Researcher: Which surface of Virulence-associated protein 2 from Helicobacter typhlonius does this antibody Fv cover?

The target: MKFGKTDNKRLKSIAFDLDTKALQEHYTKGDWHNAYNDIAAFLGKQHFTLSQGSVYDSTTKFSDRELGFLIETMSEELTWLPHCVKSIRGL

The starting binder: VH: EVQLVESGGGLVQPGGSLRLSCAASGYTFSDLQIHWVRQAPGKGLEWVGMIRASSGNTRFNPNFKDRFTISADTSKNTAYLQMNSLRAEDTAVYYCATDKLPFYPFDYWGQGTLVTVSS VL: DIQMTQSPSSLSASVGDRVTITCKSSQSLYSSSSKYVLRAWYQQKPGKAPKLLIYWDDDLYSGVPSRFSGSGSGTDFTLTISSLQPEDFATYYCQQGTSRTSTFGQGTKVEIK

Modelled complex:
């Protein structure tokens, strides 16, 4: 794998598409509707805010590598998330 | 600035147990990842494992998974390394270090605490 | 299990010399379950904890002199000291890590002639 110099950092967006049936099965921390609050709380600490629908926009700049690393970390912190996502896209 | 202070090192016999502490200050503890790294005398660095303070989730170097555990007490801003079934080869300086997502692997380290396992 | 190999294991150099240290991974990190790999360099002096120099292959950590630089290519990544100074006598470690694991190289001892 080749790496050049640092990726340019840009404002980023993360779009989620969750499977509500899977949430009912895999989200065990009370009401499964709280899954959206858990995403908002995690991303809020990283300077993302909800804009429209299931899209979070950053107020600070990230490289593609930093965003990818963050999404992987979120998936490990929110152990239910990999089982409940139809898609996650970094934009 | 994050400050980390390890404690709990000392002399222990083979087969014994020891708990190390890593007290953190100068940053929100629940936002830290605390790593344990050891260094045997004259040898290189070896990653032992880590805990994400926000969730309590841990990850381990497979060489240590069966004998060592990592925990945290957020009320004391302290992470712990519990070492069991100690062997002579576990003799090392044990460091704790932080990882603040997503930009720096281990930007802050403690001073280290020496564990000597000797019969 | 991912192995890291640093070369050389030691070197002697004079003040002002250009020094290059290379780290190689035993396998591609992008073929594992983690798609993103942080690669970093640390300096350690005797009796002291390591200090971060370089992260994400080529980003200079705050306060680190500009004579230190890094680069990465495939499974290889390097640390370069463009003009060695007396305070650069130390052991250098590479590191690679994912959101799950971390591994250090064996170290490179740099001695000033």
């Amino acid at each position: 794998m080749k790496f050049g110099k640092t990726d340019n950092k840009r404002l980023k967006s993360i779009a989620f598409d969750l499977d509500t049936k899977a949430l009912q099965e895999h989200y065990t921390k009370g009401d499964w509707h709280n899954a959206y609050n858990d995403i908002a709380a995690f991303l809020g600490k990283q300077h993302f805010t909800l804009s429209q629908g299931s899209v979070y926009d950053s107020t600070t700049k990230f490289s593609d590598r930093e965003l990818g690393f963050l999404i992987e970390t979120m998936s490990e912190e929110l152990t239910w998330l990999p089982h409940c996502v139809k898609s996650i896209r970094g934009l | 600035e994050v400050q980390l202070v390890e404690s709990g090192g000392g002399l222990v016999q083979p087969g014994g147990s020891l708990r190390l502490s890593c007290a953190a200050s100068g940053y929100t503890f629940s936002d830290l990842q605390i790593h344990w790294v050891r260094q045997a005398p004259g040898k290189g660095l070896e990653w032992v494992g880590m805990i994400r303070a926000s969730s309590g989730n841990t990850r381990f170097n497979p060489n240590f998974k069966d004998r060592f555990t990592i925990s945290a007490d957020t009320s004391k801003n302290t992470a712990y390394l519990q070492m069991n079934s100690l062997r002579a080869e576990d003799t090392a300086v044990y460091y704790c270090a932080t990882d603040k997502l997503p930009f720096y692997p281990f930007d802050y380290w403690g001073q280290g605490t020496l564990v000597t396992v000797s019969s | 299990d991912i192995q890291m190999t640093q070369s050389p294991s030691s070197l002697s150099a004079s003040v002002g010399d250009r020094v290059t240290i290379t780290c190689k991974s035993s396998q591609s990190l992008y073929s594992s379950s983690s798609k993103y790999v942080l690669r970093a360099w640390y300096q350690q002096k005797p009796g002291k904890a390591p200090k971060l120099l370089i992260y994400w292959d080529d980003d200079l950590y705050s306060g680190v002199p500009s004579r230190f630089s890094g680069s990465g290519s495939g499974t290889d990544f390097t640390l370069t000291i463009s003009s060695l100074q007396p305070e650069d006598f130390a052991t250098y470690y590479c590191q690679q890590g994912t959101s799950r694991t971390s591994t250090f190289g064996q170290g490179t001892k740099v001695e000033i002639k």

Modeller: Mainly a helical face from R65 to E77, with hydrophobic F69 among charged side chains. Binder residues carry H: or L: for the heavy or light chain, target residues have no prefix, and numbering is sequential along each chain. All structures and binding effects here are predicted, not measured.

Researcher: Does the H:S30→D mutant bind more tightly than the starting design?

Modeller: No, it is predicted to bind just as tightly. Serine and aspartate both only graze K45 from CDR-H1, so the added charge finds no firm partner.

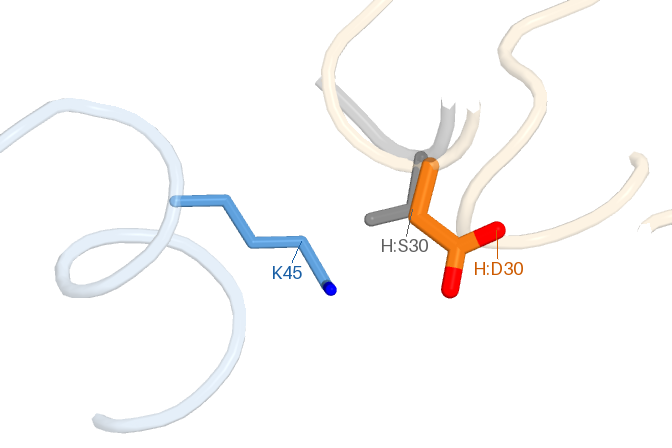
H:S30→D near K45, with the old side chain gray, the new one orange and target residues blue. Throughout, dashed lines are the polar contacts of just the one model drawn; the text counts only contacts that most of the models share.

Researcher: Would you expect L:T98→I to weaken binding?

Modeller: Yes, weaker binding is expected. Either residue in this CDR-L3 position just brushes F69, so the contacts don't explain the loss.

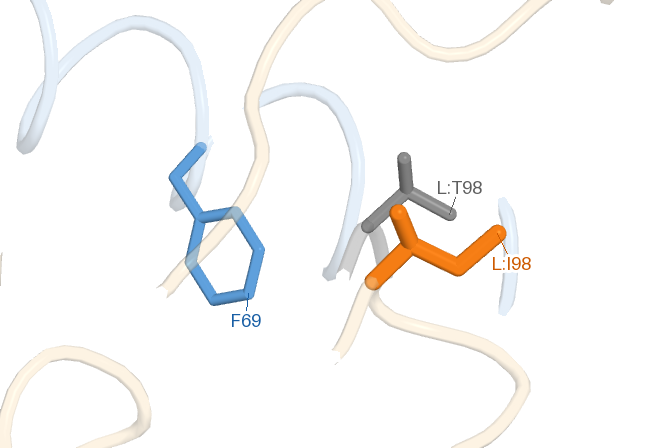
L:T98→I near F69.

Researcher: Does L:D59→E leave the antibody better or worse at binding the target?

Modeller: Better, by prediction. The CDR-L2 aspartate hydrogen-bonds to T6, whereas glutamate forms salt bridges with K9 and R65. Its extra reach probably outweighs sitting near the like-charged E66. This mutant becomes the current lead.

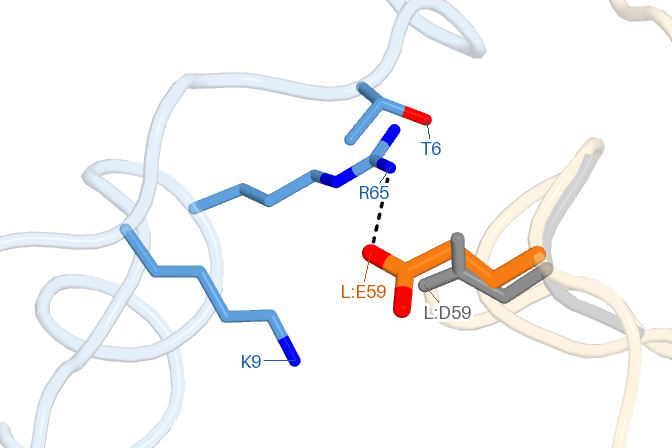
L:D59→E with T6, K9 and R65.

Researcher: How does L:S34→R + L:W56→F + L:D58→R change affinity?

Modeller: It probably lowers it. L:R34 gains a salt bridge to E76 and L:F56 keeps tryptophan's contacts, but position L:58 trades its salt bridge with R65 for likely repulsion. The pose shifts, and the heavy chain loses salt bridges to K45 and E76.

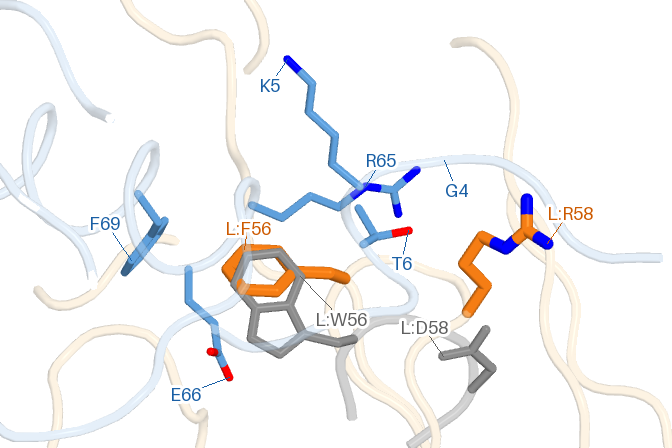
L:W56→F and L:D58→R with T6, R65, E66 and F69.

Researcher: Does H:L101→S + L:K35→G + L:R39→P gain or lose affinity?

Modeller: It loses a great deal of predicted affinity, and no reliable pose emerges. In the lead, H:L101 grazes Q46, the L:K35 backbone hydrogen-bonds to E72, and L:R39 has no lasting contact. Glycine and proline may disturb the shape of CDR-L1.

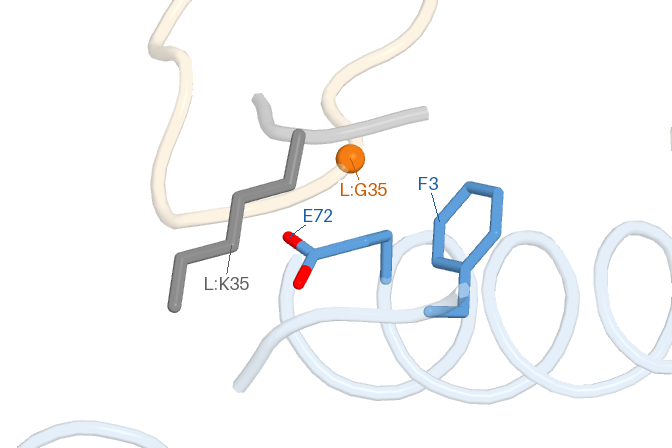
L:K35→G with F3 and E72.

Researcher: Is the binder improved by H:F103→S?

Modeller: It appears not; predicted binding is unchanged. The CDR-H3 ring lies against F62 and E66, while serine meets F69 and neighbouring H:L101 settles onto L70, perhaps compensating.

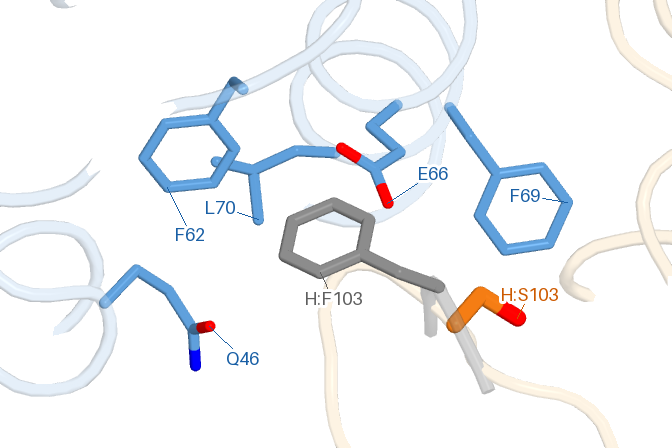
H:F103→S with F62, E66, F69 and L70.

Researcher: Does H:S30→T bind more tightly than the current lead?

Modeller: No, just as tightly in the prediction. Threonine turns a glancing contact with K45 into a hydrogen bond, but an exposed bond may gain little over one to water.

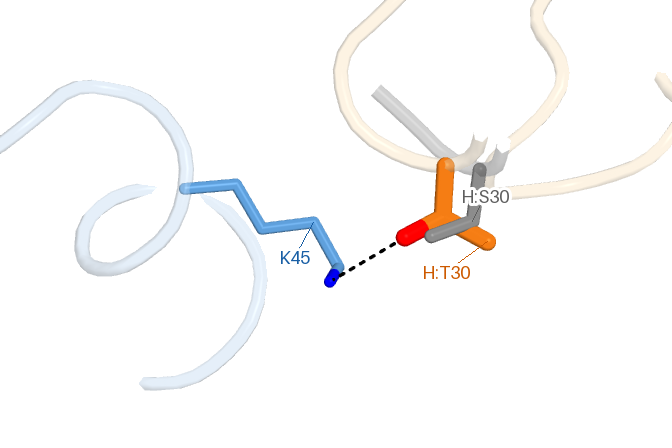
H:S30→T beside K45.

Researcher: Would you anticipate weaker binding from H:R52→Y + H:K100→N + H:P102→S?

Modeller: No, comparable binding is anticipated. In CDR-H2, tyrosine replaces a salt bridge to E77 with packing on T73 and E77. In CDR-H3, H:N100 skims Q46, and position H:102 moves from L70 and T73 to F69. Gains and losses seem to cancel.

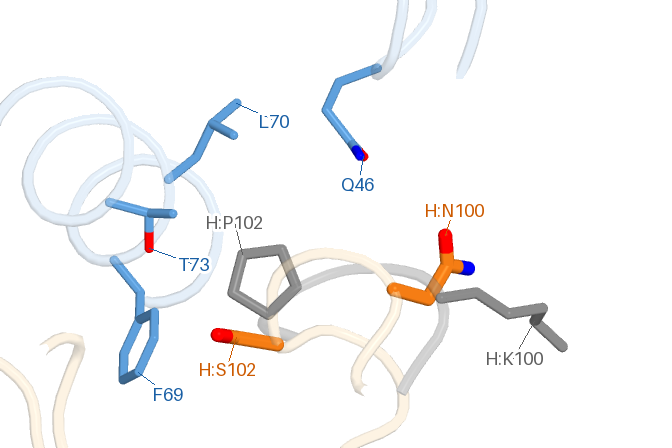
H:P102→S and H:K100→N with Q46, F69, L70 and T73.

Researcher: Is binding better or worse with H:L101→P + H:F103→A + L:S33→T?

Modeller: Neither; modelled binding looks about equal. H:P101 and L:T33 stay marginal to Q46 and E72, like their predecessors, and H:A103 hardly reaches E66. Again the H:F103 ring seems dispensable.

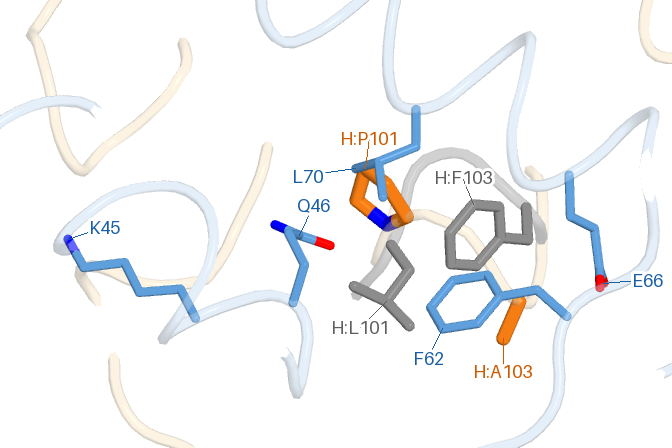
H:F103→A and H:L101→P with Q46, F62, E66 and L70.

Researcher: What does H:L101→Y + L:R39→L + L:D58→N do to affinity?

Modeller: It probably lowers it sharply, leaving no trustworthy pose. Asparagine lacks the charge that pairs L:D58 with R65, and L:R39 may support its loop, but neither can be separated from the bulkier H:Y101.

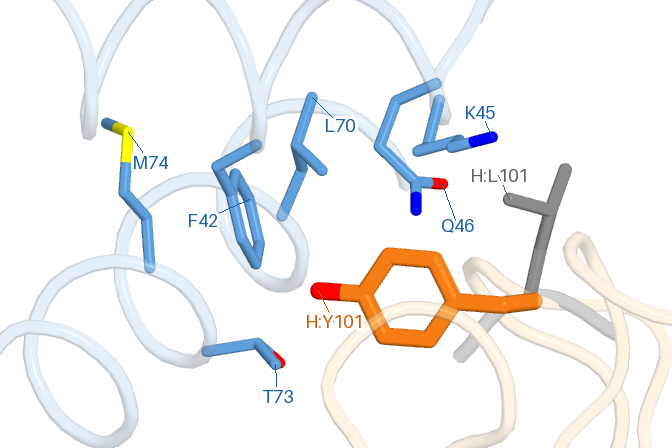
H:L101→Y with K45, Q46, L70 and T73.

Researcher: Does L:L29→W + L:W56→F + L:E59→D lose or gain affinity?

Modeller: It loses heavily in the prediction. Shortening L:E59 gives up the K9 and R65 salt bridges, while L:F56 again keeps its contacts. Position L:29 makes no stable contact before or after, but tryptophan could distort CDR-L1: the pose shifts and L:Y36 leaves R65.

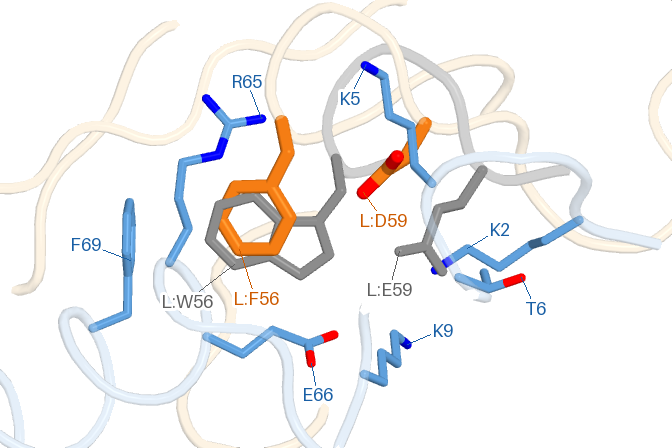
L:W56→F and L:E59→D with K9, R65, E66 and F69.

Researcher: Does L:Y36→H + L:S99→Y + L:R100→F improve the binder?

Modeller: Apparently not; predicted binding worsens. L:H36 lets go of R65 but hydrogen-bonds to E72, and L:Y99 reaches E77. However, L:F100 cannot keep arginine's salt bridge to E76, and H:R59 loses its own. Leaving that acid unpaired is a plausible cost.

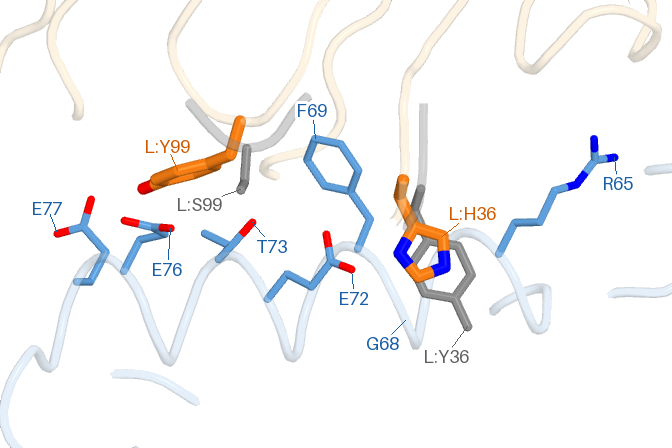
L:Y36→H and L:S99→Y with R65, F69, E72, E76 and E77.

Researcher: Does H:P102→S + L:L29→F + L:D57→R bind more tightly than the current lead?

Modeller: No, it is predicted to bind far less tightly. H:S102 shifts to F69, as in an earlier neutral mutant, so suspicion falls on the others. L:R57 brings positive charge near R65, and L:F29, though clear of the target, again puts a ring into CDR-L1.

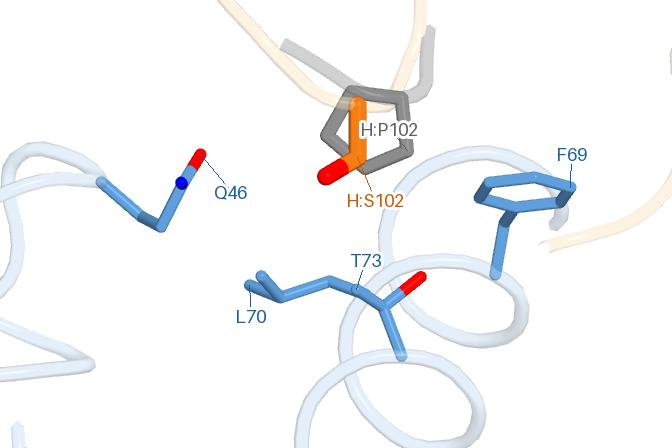
H:P102→S with Q46, F69, L70 and T73.

Researcher: Would you expect H:R52→Y + H:Y104→P + L:S99→P to bind less well?

Modeller: No, better binding is expected, and this becomes the current lead. In CDR-L3, proline extends serine's packing on E72 and T73 to F69 and E76. H:Y52 gives up the salt bridge to rest on E76 and E77, and position H:104 still has no lasting contact. A snugger fit along the helix may help, though no mutation is isolated.

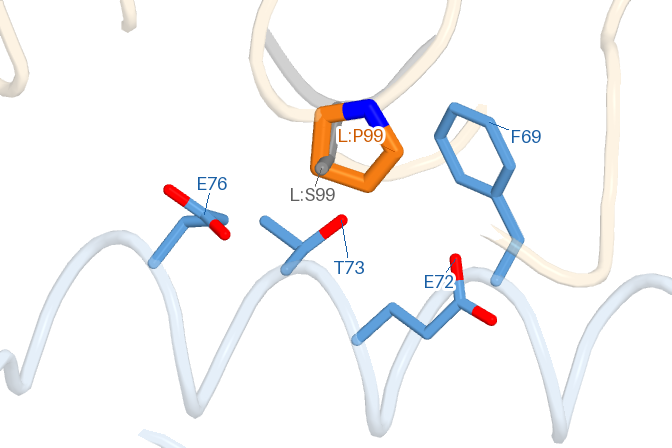
L:S99→P with F69, E72, T73 and E76.

Researcher: Tell me whether the H:F103→M + L:Y36→P + L:R39→E mutant binds the target better or worse than the current lead.

Modeller: Worse, as modelled. Methionine has only a light touch on E66 and F69, and L:E39 drops arginine's contact with F3. L:P36 loses R65 and E72, and the L:K35 backbone bond to E72 disappears, suggesting a reshaped CDR-L1.

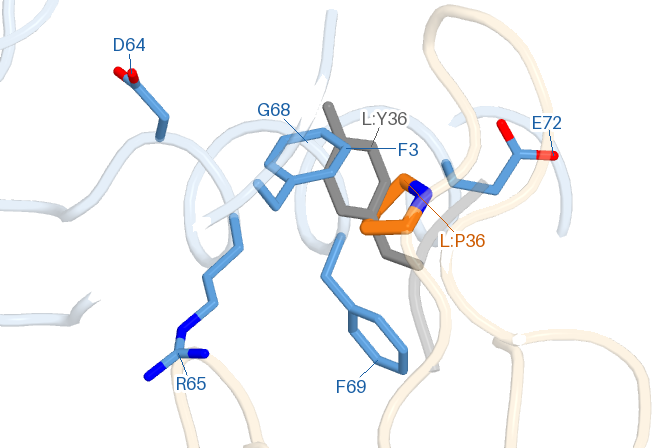
L:Y36→P with F3, R65, G68, F69 and E72.

Researcher: How does H:S54→D affect affinity?

Modeller: It probably leaves it unchanged. The CDR-H2 serine hydrogen-bonds to E77. Aspartate instead pairs with K45 but sits near E77, so attraction and repulsion may balance.

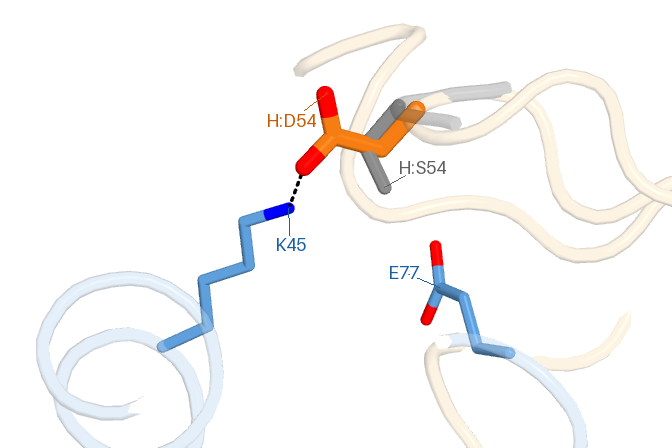
H:S54→D with K45 and E77.

Researcher: Is affinity gained or lost with H:Y52→F + H:R59→K + H:P102→T?

Modeller: Gained, according to the prediction, so this is now the current lead. H:F52 adds T73 to its packing, and H:K59 keeps the E76 salt bridge while losing a bond to that residue's backbone. H:T102 retains proline's contacts with F69 and L70, adds T73 and hydrogen-bonds to Q46. Having both a methyl and a hydroxyl may suit this mixed patch, though the three mutations share the credit.

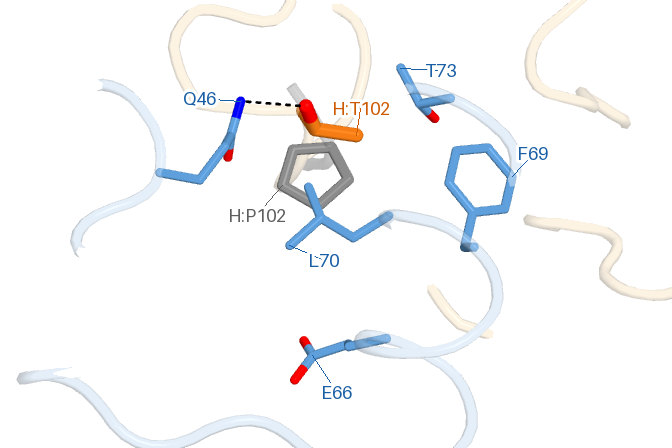
H:P102→T with Q46, F69, L70 and T73.

Researcher: Is the binder improved by L:Y36→Q?

Modeller: It appears not; computed binding stays level. Glutamine still lies along R65, G68 and F69, and a backbone hydrogen bond replaces packing on E72, so the ring seems unnecessary. The mutation is not kept.

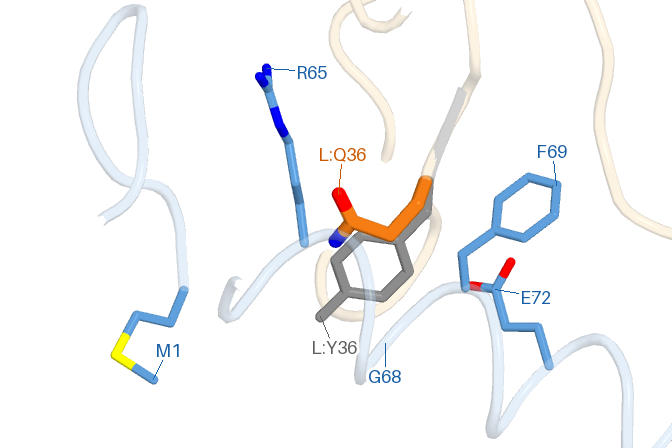
L:Y36→Q with R65, G68, F69 and E72.

Researcher: Which design is best overall?

Modeller: The one carrying H:R52→F + H:R59→K + H:P102→T + H:Y104→P + L:D59→E + L:S99→P. It is predicted to bind far better than the start, with a confidently modelled interface.

Its sequence: VH: EVQLVESGGGLVQPGGSLRLSCAASGYTFSDLQIHWVRQAPGKGLEWVGMIFASSGNTKFNPNFKDRFTISADTSKNTAYLQMNSLRAEDTAVYYCATDKLTFPPFDYWGQGTLVTVSS VL: DIQMTQSPSSLSASVGDRVTITCKSSQSLYSSSSKYVLRAWYQQKPGKAPKLLIYWDDELYSGVPSRFSGSGSGTDFTLTISSLQPEDFATYYCQQGTPRTSTFGQGTKVEIK

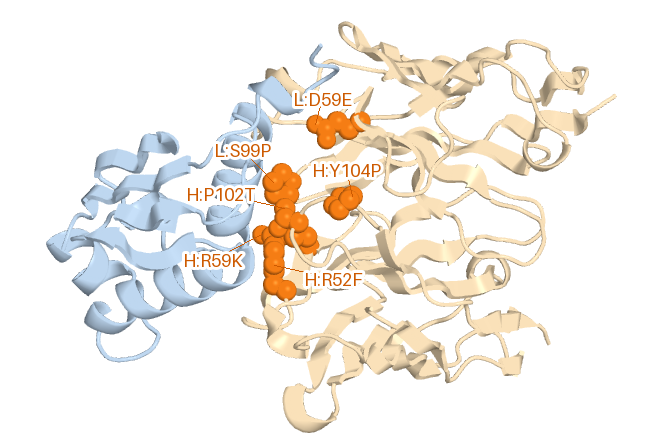
The final complex, with the target pale blue, the binder pale orange and side chains that differ from the start as orange spheres.

Researcher: So what does this target want from a binder?

Modeller: The predictions favor close packing along the helix, with complementary charges at both ends. K9 and R65 suit a long acid at L:59, the only gain traced to a single mutation, and E76 suits basic side chains at H:59 and L:100. Between them, L:W56, L:Y36 or glutamine, compact L:P99 and H:T102 surround F69, while aromatic H:F52 covers T73 to E77 and CDR-L1 hydrogen-bonds to E72. Positions H:30, H:54 and H:103 tolerate the single mutations tried without benefit.

The predictions argue against isoleucine at L:98. Less certainly, since these come in combinations, they disfavor positive charge near R65, unpairing E76, aromatic rings at L:29, and replacing L:R39 or putting glycine or proline into CDR-L1.